An arginine in a loop of the target, a DNA-binding protein from Hyphomicrobiales, offered a positive charge beside a polar stretch of helix and a patch of leucine and phenylalanine side chains. The binder facing this site was a nanobody of 120 residues, numbered here sequentially along the chain. All structures and binding outcomes are computed predictions, with no measured affinity behind them.

Target sequence, possibly a single domain: MKIQAEPPIDLVWGAAEIGKEINRKPRQTFHMLESGLLPARKVGNQWVAERGKLRAFFLGDGEQAA

Starting nanobody: QVQLQESGGGSVQAGGSLRLSCVASGSISGIRLTDWYRQAPGKQRELVAGIMRDGSTNYGDFVKGRFTISRDNAKNTVYLQMDSLKPEDTAVYYCAAIVRLGPGINKLYWGHGTQVTVSS

The predicted pose of the binder on its target:
């Protein structure tokens, strides 16, 4: 099986969009982000996360370094 | 490590009530968020409710006011009060917790699940 080359980074921009990935409303998602609980970074005034890392975190292997 | 143990599941007729408990043990000081998820046969696991350390709560849209999440810090227990139960609420209910282990380090722990069965 050929492992496909890694696709372009698949980013989710904004607390509301991150919340959709984890089935959470925007306000609680923003609280989680500001509390440093999700594998995400703040870039300028927006939160951004890799979709794959969000999903992996919720499958139970969710450690991340700051 | 954190260990989560669910209890309170069982069988109930439609319209009835159950209260689920999730007791946390181990290195629990770092718990920042506790969630209830559920998974019915042939379906993906879905969020039912969550409660953060600061007391803020979140509910899945299907809950529509029927369930209430709460916490008793003295007992290290998070509850899910389920009222007006429907057959479609039949599922295994899982407790999960996000635990802060250090600066920028968080981990999600899962319980083993408790069965809820709602009959017509």
């Amino acid at each position: 099986m050929k492992i496909q080359a890694e696709p372009p980074i698949d980013l989710v921009w904004g607390a509301a969009e991150i919340g959709k990935e984890i089935n959470r409303k925007p306000r609680q998602t923003f609280h989680m982000l500001e509390s440093g609980l999700l594998p995400a970074r703040k870039v300028g005034n927006q939160w951004v996360a890799e979709r794959g890392k969000l999903r992996a975190f919720f499958l139970g292997d969710g450690e991340q370094a700051a | 490590q954190v260990q989560l143990q669910e209890s309170g599941g069982g069988s109930v007729q439609a319209g009835g009530s159950l209260r689920l408990s999730c007791v946390a043990s181990g290195s629990i000081s770092g718990i920042r968020l506790t969630d209830w998820y559920r998974q019915a046969p042939g379906k993906q696991r879905e969020l039912v409710a969550g409660i953060m350390r600061d007391g803020s709560t979140n509910y899945g849209d299907f809950v529509k006011g029927r369930f209430t999440i709460s916490r008793d810090n003295a007992k290290n227990t998070v509850y899910l009060q389920m009222d007006s139960l429907k057959p479609e609420d039949t599922a295994v209910y899982y407790c999960a917790a996000i635990v802060r282990l250090g600066p920028g380090i968080n981990k999600l722990y899962w319980g083993h699940g408790t069965q809820v069965t709602v009959s017509s």

In the starting model, that arginine, Arg24, formed a salt bridge with the binder's Asp35 in CDR1. The binder's CDR2 lay along the target's Gln28, His31 and Met32, while CDR3 covered the target's Leu37, Phe57 and Phe58. Each mutant was made from the running best and compared with it, beginning with the starting nanobody.

## Mutant 1: Asp54Ser

Asp54Ser, in CDR2, made the modelled interaction weaker and was not kept. The aspartate had only grazed the target's His31, yet with serine the binder could not be placed reliably. The lost negative charge may have mattered near the target's basic residues, but so faint a contact does not explain the result.

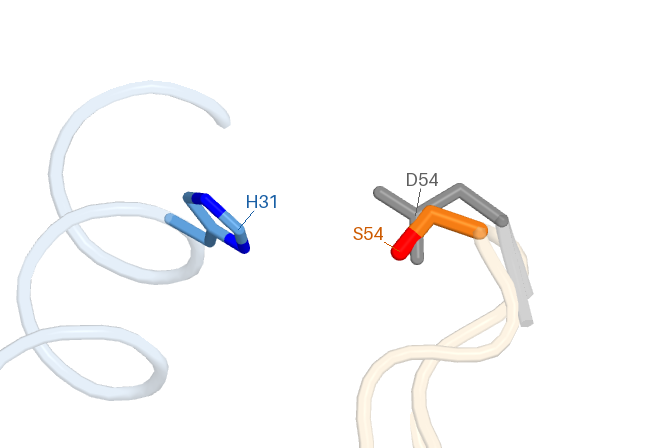
Asp54Ser is shown near the target's His31, with the old side chain in gray, the new one in orange and target residues in blue. These views use one predicted model apiece and draw its polar contacts as dashes; a bond that most other predictions lack is treated as absent in the text.

## Mutant 2: Gly50Thr, Ser56Asp, Asn58Gly

The CDR2 mutations Gly50Thr, Ser56Asp and Asn58Gly were together predicted to stabilize the complex, and this mutant became the running best. Where glycine had hardly reached the target's Gln28, Thr50 rested against it and hydrogen-bonded to Arg24. Ser56 had only brushed the target's helix, whereas Asp56 formed a salt bridge with Arg27 and lay against His31. Gly58 gave up the asparagine's hydrogen bond and close contact with Gln28.

Elsewhere, the binder's Leu33 reached the target's Leu37, and its framework Tyr37 gained a hydrogen bond to Arg24. New polar partners for the target's arginines plausibly outweighed the loss, though this mutant alone could not apportion the credit.

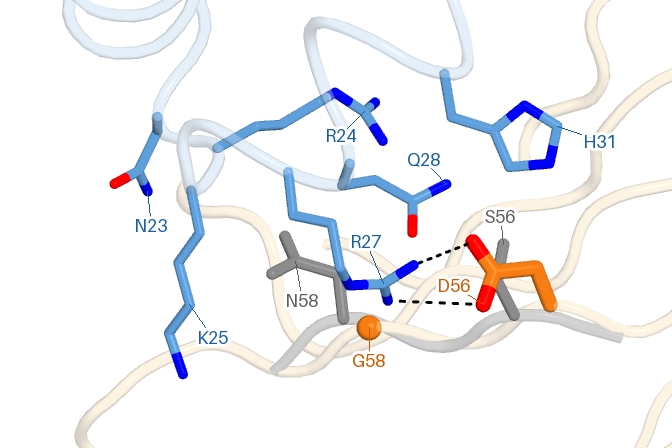
Asn58Gly and Ser56Asp are shown with target residues including Arg24, Arg27, Gln28 and His31.

## Mutant 3: Asp54Thr, Gly104Asp, Lys107Gln

Combining Asp54Thr in CDR2 with Gly104Asp and Lys107Gln in CDR3 was strongly disfavored by the calculation. No dependable binding arrangement emerged. In the running best, Asp54 hydrogen-bonded to the target's His31, Gly104 skimmed the target's C-terminal tail, and Lys107 lightly touched its Phe57 and Gly62. Replacing Asp54 was a reasonable suspect, but an acid near a tail that already carried negative charges could also have contributed.

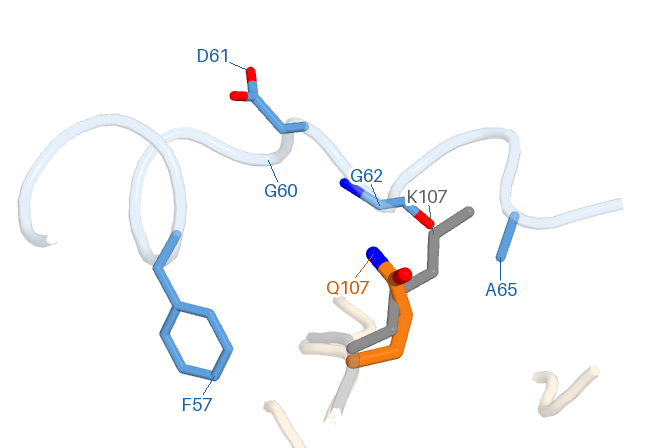
Lys107Gln is shown near the target's Phe57, Gly60, Asp61, Gly62 and Ala65.

## Mutant 4: Arg32Ile, Ile105Leu

Arg32Ile in CDR1, paired with Ile105Leu in CDR3, was expected to reduce affinity sharply. The binder's Arg32 had leaned on the target's Leu37, and Ile105 on the target's Glu63. Both replacements could in principle make nonpolar contacts, yet the mutant's position on the target was uncertain. The earlier contacts did not reveal which mutation was responsible.

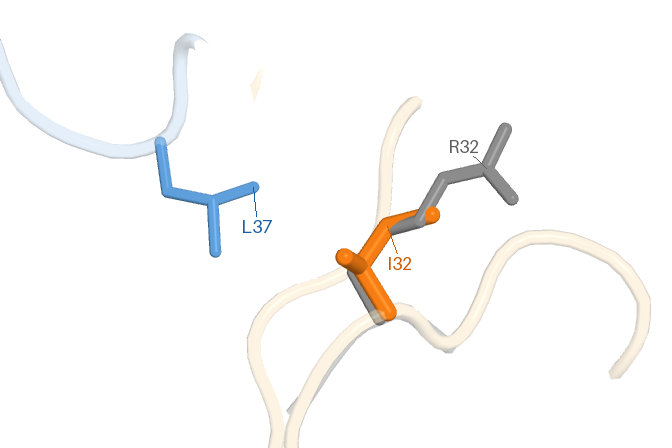
Arg32Ile is shown beside the target's Leu37.

## Mutant 5: Gly30Arg

With Gly30Arg in CDR1, the modelled interaction was essentially unchanged, and the running best stayed in place. Neither glycine nor arginine made lasting contact with the target. The position apparently lay outside the interface, where a long, charged side chain could be tolerated without adding anything.

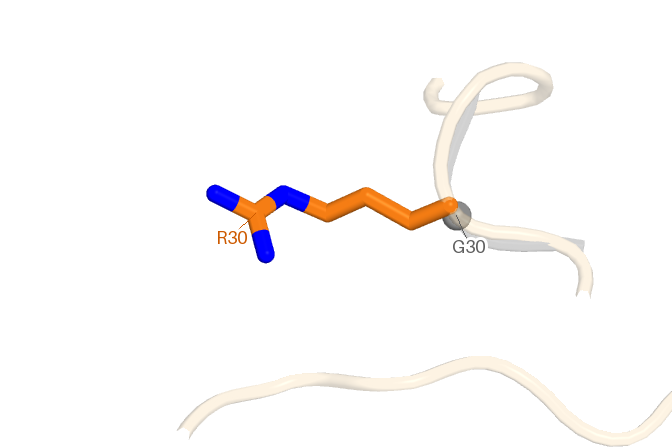
Gly30Arg is shown with no target residue near enough to be drawn.

## Mutant 6: Asp56Asn

Asp56Asn in CDR2 was computed to be unfavorable. Asparagine still lay against the target's His31, but the salt bridge to Arg27 was gone. Because the two side chains are nearly the same size and shape, this comparison pointed to the negative charge as the useful feature of Asp56.

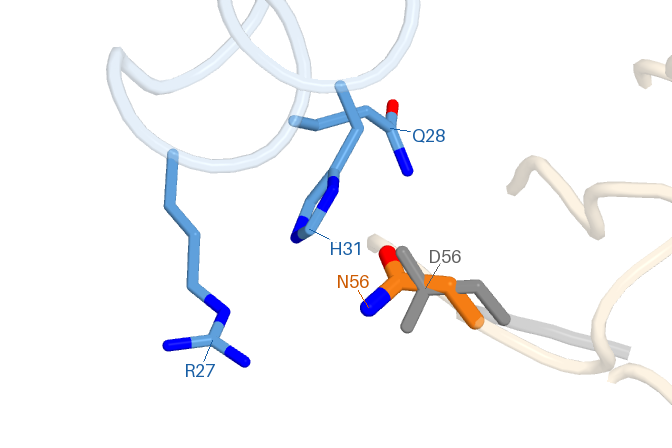
Asp56Asn is shown with the target's Arg27, Gln28 and His31.

## Mutant 7: Met52Leu

The calculation disfavored Met52Leu in CDR2. Methionine had spanned the target's His31 and Met32, while leucine held on to His31 alone. The binder's Arg100 also lost a hydrogen bond to the backbone of the target's Gly36. Leucine is hydrophobic too, but it is shorter and branched, and probably lacked the reach to cover both helix residues.

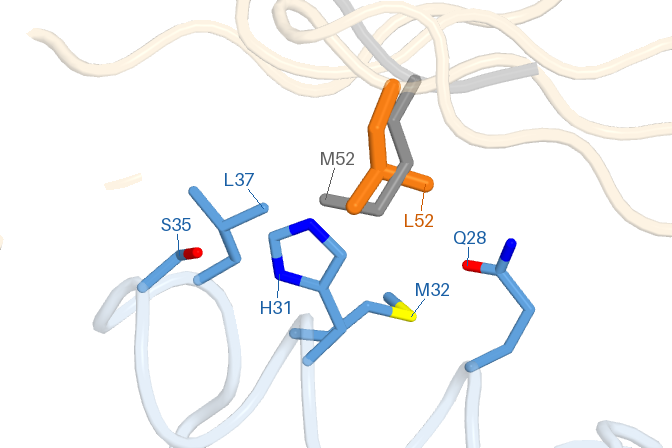
Met52Leu is shown with the target's Gln28, His31, Met32, Ser35 and Leu37.

## Mutant 8: Gly58Asn, Asn106Arg

Gly58Asn in CDR2 and Asn106Arg in CDR3 were jointly expected to enhance affinity, and both were carried forward. Restoring the binder's original Asn58 recovered its hydrogen bond and close fit with the target's Gln28. Asn106 had hydrogen-bonded to the target's backbone at Gly36 and Gln64 and touched Leu37 and Phe57. Arg106 let go of Gln64 but kept the rest, adding both a backbone hydrogen bond and nonpolar contact at the target's Leu38.

Arginine can lay its long stem along hydrophobic residues while its tip donates hydrogen bonds to backbone carbonyls, which may have suited this loop. The gain came even though the binder's Arg100 lost its bonds to the target's Ser35 and Gly36 backbone. It could not be assigned to either mutation alone.

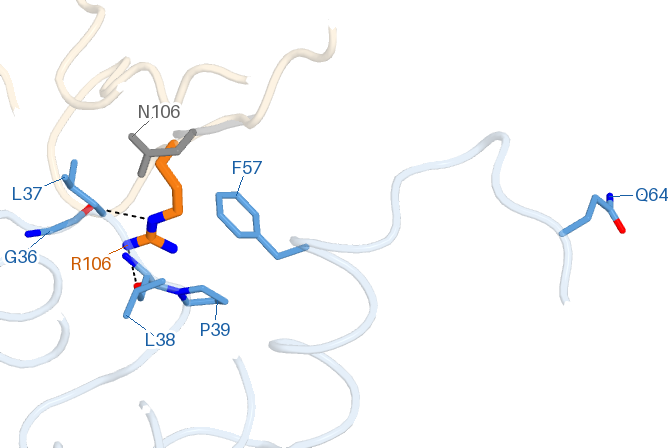
Asn106Arg is shown with the target's Gly36, Leu37, Leu38, Pro39, Phe57 and Gln64.

## Mutant 9: Asp54Asn, Arg106Tyr, Leu108Arg

Asp54Asn in CDR2, together with Arg106Tyr and Leu108Arg in CDR3, was predicted to destabilize the complex severely. The model could not settle on how the mutant would sit. The mutations removed the acid bonded to the target's His31, replaced the arginine that gripped its Gly36 to Leu38 loop, and put a charge where leucine had covered its Phe57 and Phe58. Any of these could have been costly.

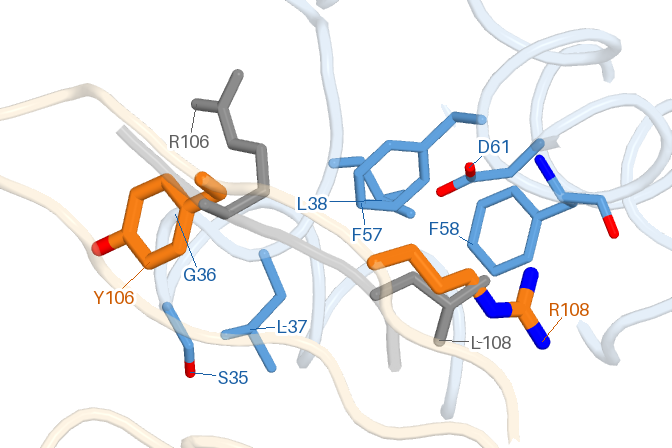
Arg106Tyr and Leu108Arg are shown with target residues including Gly36, Leu37, Leu38, Phe57 and Phe58.

## Mutant 10: Arg32Lys, Ile98Leu, Leu108Met

The modelled interaction got weaker with Arg32Lys in CDR1 plus Ile98Leu and Leu108Met in CDR3. Each new side chain kept its predecessor's contacts: Lys32 with the target's Leu37, Leu98 with Leu37 and Phe57, and Met108 with Phe57 and Phe58. Leu98 even reached the target's Phe58.

The losses lay elsewhere. The binder's Leu33 left the target's Leu37, Asp54 lost its bond to His31, and the binder's Asn58 traded its bond to Gln28 for one to the backbone of the target's Asn23. Conservative substitutions seemed, in combination, to disturb the fit of other residues.

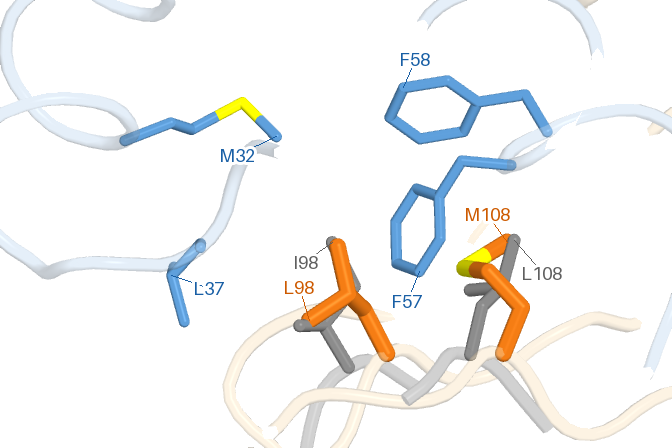
Ile98Leu and Leu108Met are shown with the target's Met32, Leu37, Phe57 and Phe58.

## Mutant 11: Arg32Tyr

On its own, Arg32Tyr in CDR1 was computed to be highly unfavorable. Tyrosine touched the target's Leu37 as arginine had, but the binder shifted. Its Leu33 lost Leu37, its Asn58 again switched from the target's Gln28 to the Asn23 backbone, and its Arg106 exchanged a backbone bond at the target's Leu38 for one at Ser35. The binder's Tyr37 newly met the target's Phe58. Arg32 may have helped set the binder's orientation in a way that its modest direct contact did not show.

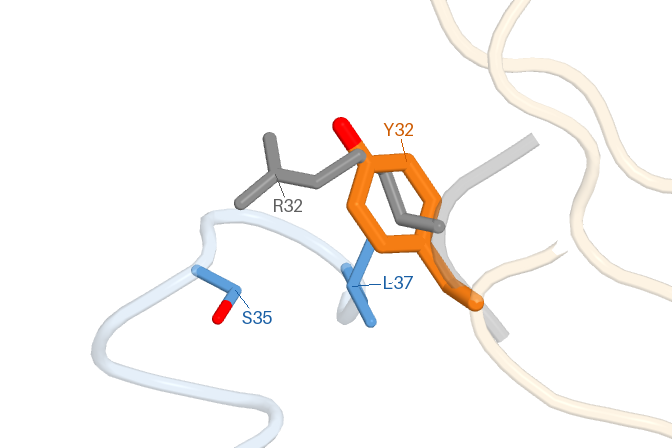
Arg32Tyr is shown beside the target's Ser35 and Leu37.

## Mutant 12: Thr50Gln

A large drop in affinity was expected from Thr50Gln in CDR2. Threonine had hydrogen-bonded to the target's Arg24 while nestling against Gln28, but glutamine made only glancing contact with Arg24 and Met32. Polarity alone was evidently not enough. The position seemed to need a compact side chain with its bonding group close to the backbone.

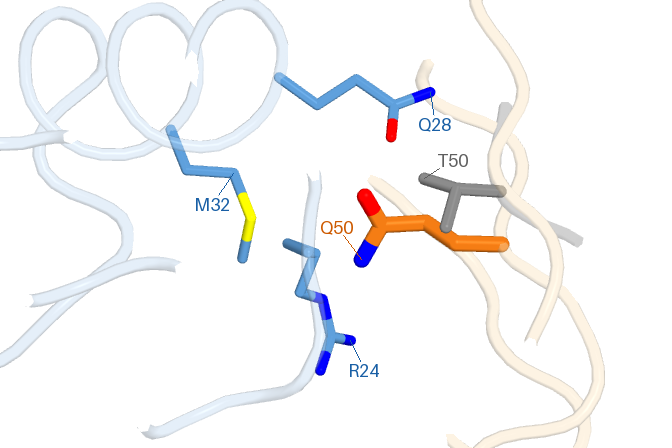
Thr50Gln is shown with the target's Arg24, Gln28 and Met32.

## Mutant 13: Asp35Gln, Tyr59Arg

Asp35Gln in CDR1 with Tyr59Arg in CDR2 made the modelled interaction much weaker, and no trustworthy placement was found. The binder's Asp35 had supplied the salt bridge to the target's Arg24, while its Tyr59 had just brushed the target's Lys25. Removing an acid and adding a base near these positive residues probably worked against the pairing, though the two effects were not separated.

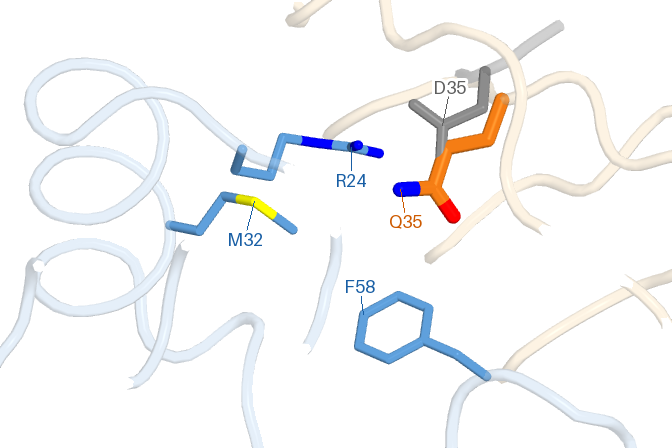
Asp35Gln is shown with the target's Arg24, Met32 and Phe58.

## Mutant 14: Met52Trp, Ile98Phe

Met52Trp in CDR2 and Ile98Phe in CDR3 were together computed to be about neutral, so neither was adopted. Trp52 kept the target's His31 and Met32 and extended to Leu37. Phe98 kept the target's Leu37 and Phe57 and added Met32 and Phe58. However, the binder's Asp54 lost its hydrogen bond to His31, and Asp56 its salt bridge to Arg27. Broader hydrophobic coverage appeared to be offset by these polar losses.

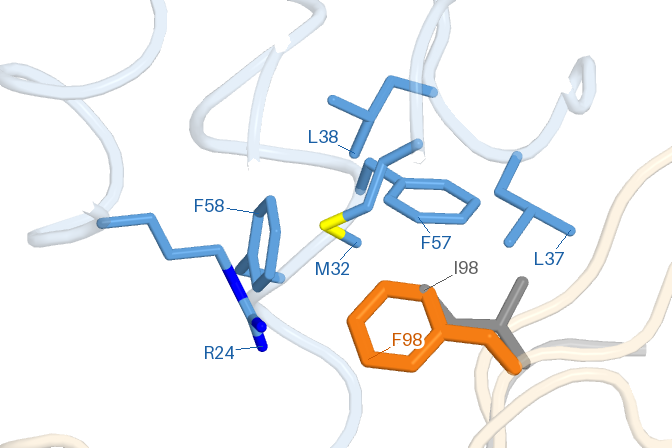
Ile98Phe is shown with target residues including Met32, Leu37, Phe57 and Phe58.

## Mutant 15: Leu108Val

Leu108Val in CDR3 was predicted to destabilize the complex. Leucine had covered the target's Phe57 and Phe58, whereas the shorter valine reached only Phe57. The binder's Ile98 picked up the target's Phe58, but its Leu33 lost Leu37. The result suggested that position 108 needed enough length to meet both rings itself.

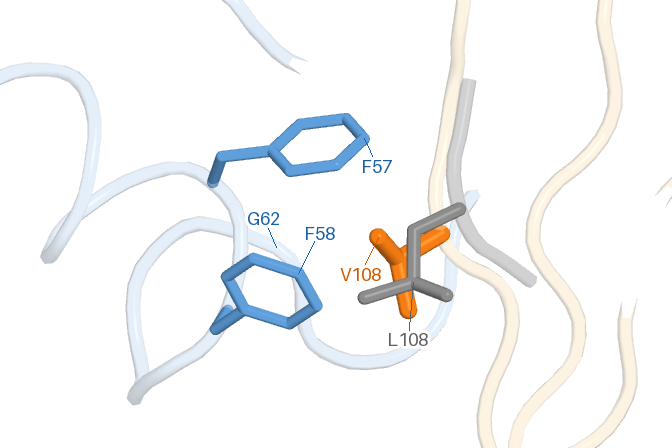
Leu108Val is shown with the target's Phe57, Phe58 and Gly62.

## Mutant 16: Thr50His, Ile98Tyr

The calculation heavily disfavored Thr50His in CDR2 combined with Ile98Tyr in CDR3. It gave no firm picture of the complex. Histidine replaced the small threonine that served the target's Arg24 and Gln28, and tyrosine brought bulk and a hydroxyl to the nonpolar contact with Leu37 and Phe57. Crowding at position 50 would agree with the glutamine result, but Tyr98 could have shared the blame.

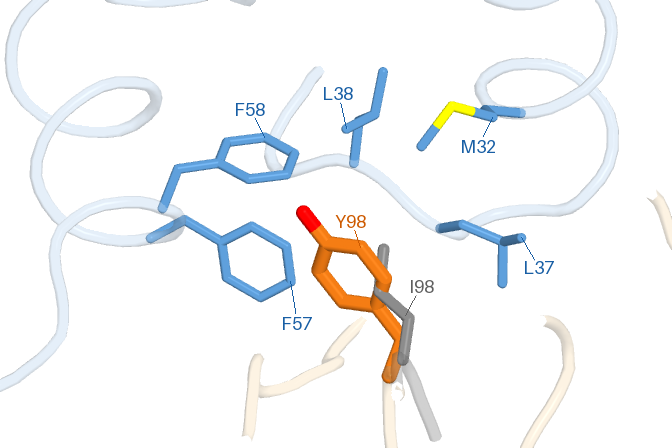
Ile98Tyr is shown on the earlier design's pose, with the target's Met32, Leu37, Leu38, Phe57 and Phe58.

## Mutant 17: Met52Lys

Met52Lys in CDR2 was expected to reduce affinity greatly. The binder adopted a different orientation, in which lysine made no sustained contact with the target. Lysine has reach comparable to methionine's, so its charged tip was the likelier problem on the largely nonpolar surface formed by the target's His31 and Met32.

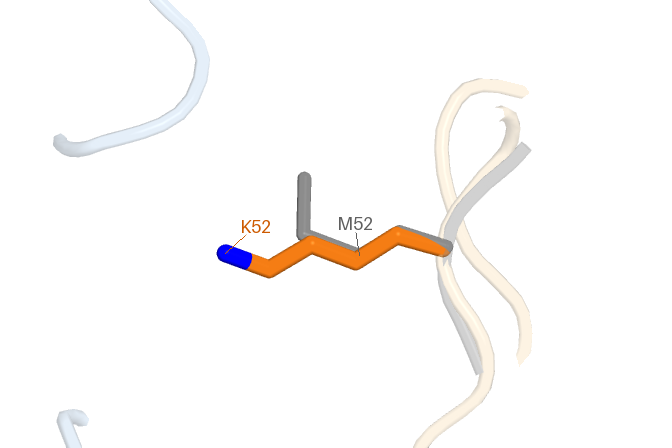
Met52Lys is shown with the old binder laid onto the new pose and no target residue close enough to draw.

## Mutant 18: Asp35Tyr, Met52Tyr

Together, Asp35Tyr in CDR1 and Met52Tyr in CDR2 were computed to be very unfavorable, leaving the binding geometry unresolved. One tyrosine replaced the acid paired with the target's Arg24, and the other replaced the methionine over its His31 and Met32. Since a large ring at position 52 had been tolerated alongside Phe98, losing Asp35 seemed the likelier cause, although it was never changed alone.

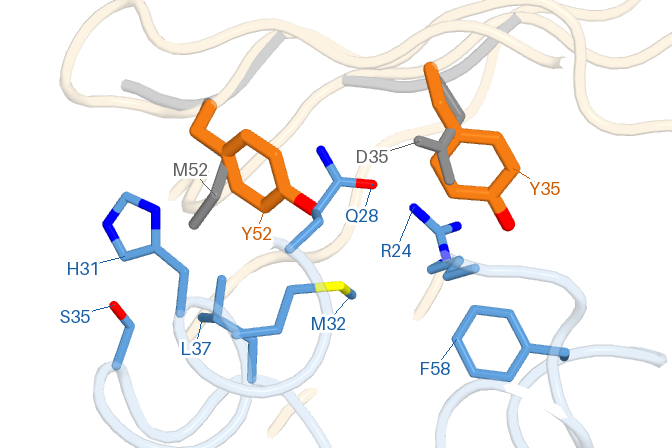
Met52Tyr and Asp35Tyr are shown on the earlier design's pose, with target residues including Arg24, His31, Met32 and Phe58.

## Mutant 19: Leu108Tyr

Leu108Tyr in CDR3 made the modelled interaction stronger and gave a new running best. Like leucine, tyrosine contacted the target's Phe57 and Phe58, and its broad aromatic face may have fitted those rings more fully. The binder's Thr50 also gained a hydrogen bond to the target's Gln28, and its framework Trp110 gained one to the backbone of the target's Phe58. Part of the benefit may therefore have come from better seating of the whole binder.

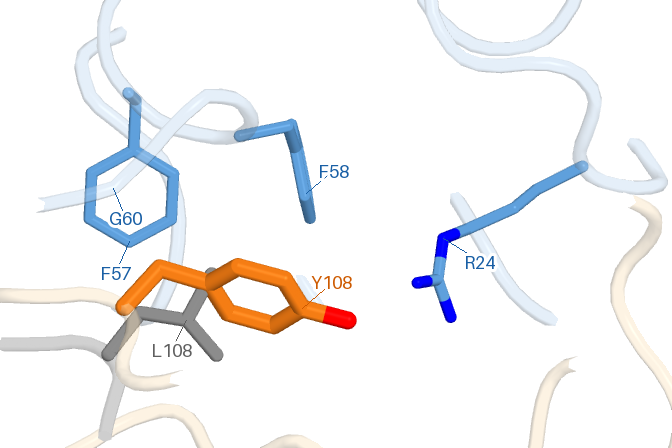
Leu108Tyr is shown with the target's Arg24, Phe57, Phe58 and Gly60.

## The final design and the site

Mutant 19 was the best design overall. It differed from the start by Gly50Thr, Ser56Asp, Asn106Arg and Leu108Tyr, and was predicted to form a far more stable complex, with a confidently modelled interface.

Final nanobody: QVQLQESGGGSVQAGGSLRLSCVASGSISGIRLTDWYRQAPGKQRELVATIMRDGDTNYGDFVKGRFTISRDNAKNTVYLQMDSLKPEDTAVYYCAAIVRLGPGIRKYYWGHGTQVTVSS

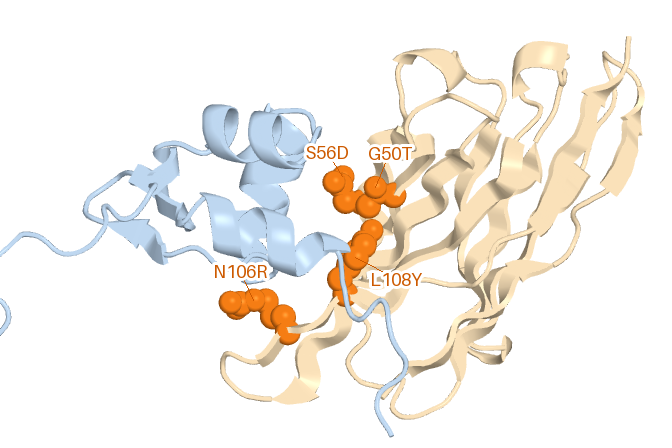
The whole final complex is shown with the target in pale blue, the binder in pale orange and the side chains that differ from the start as orange spheres.

On the polar side of the site, the predictions favored acids and well-placed hydroxyls. The target's Arg24 was held by the binder's Asp35, Tyr37 and compact Thr50, with Leu47 alongside, and Thr50 also bonded to Gln28. The binder's Asp56 paired with the target's Arg27, its Asp54 with His31, and its framework Asp61 with Lys25.

On the hydrophobic side, they favored side chains with sufficient reach: the binder's Met52 across the target's His31 and Met32, Leu33 and Ile98 around the target's Leu37, and aromatic Tyr108 against Phe57 and Phe58. The binder's Arg32 was best left in place. Its Arg106 and Asn58 kept their close contacts in the final model but not their earlier hydrogen bonds, so shape may have mattered more there.

The predictions argued against neutralizing the binder's Asp54 or Asp56 and, from combined mutations only, its Asp35. They also disfavored a larger side chain at binder position 50, leucine or lysine at 52, tyrosine at 32 and a shorter side chain at 108. Added hydrophobic bulk brought no predicted gain when it came at the cost of the polar contacts.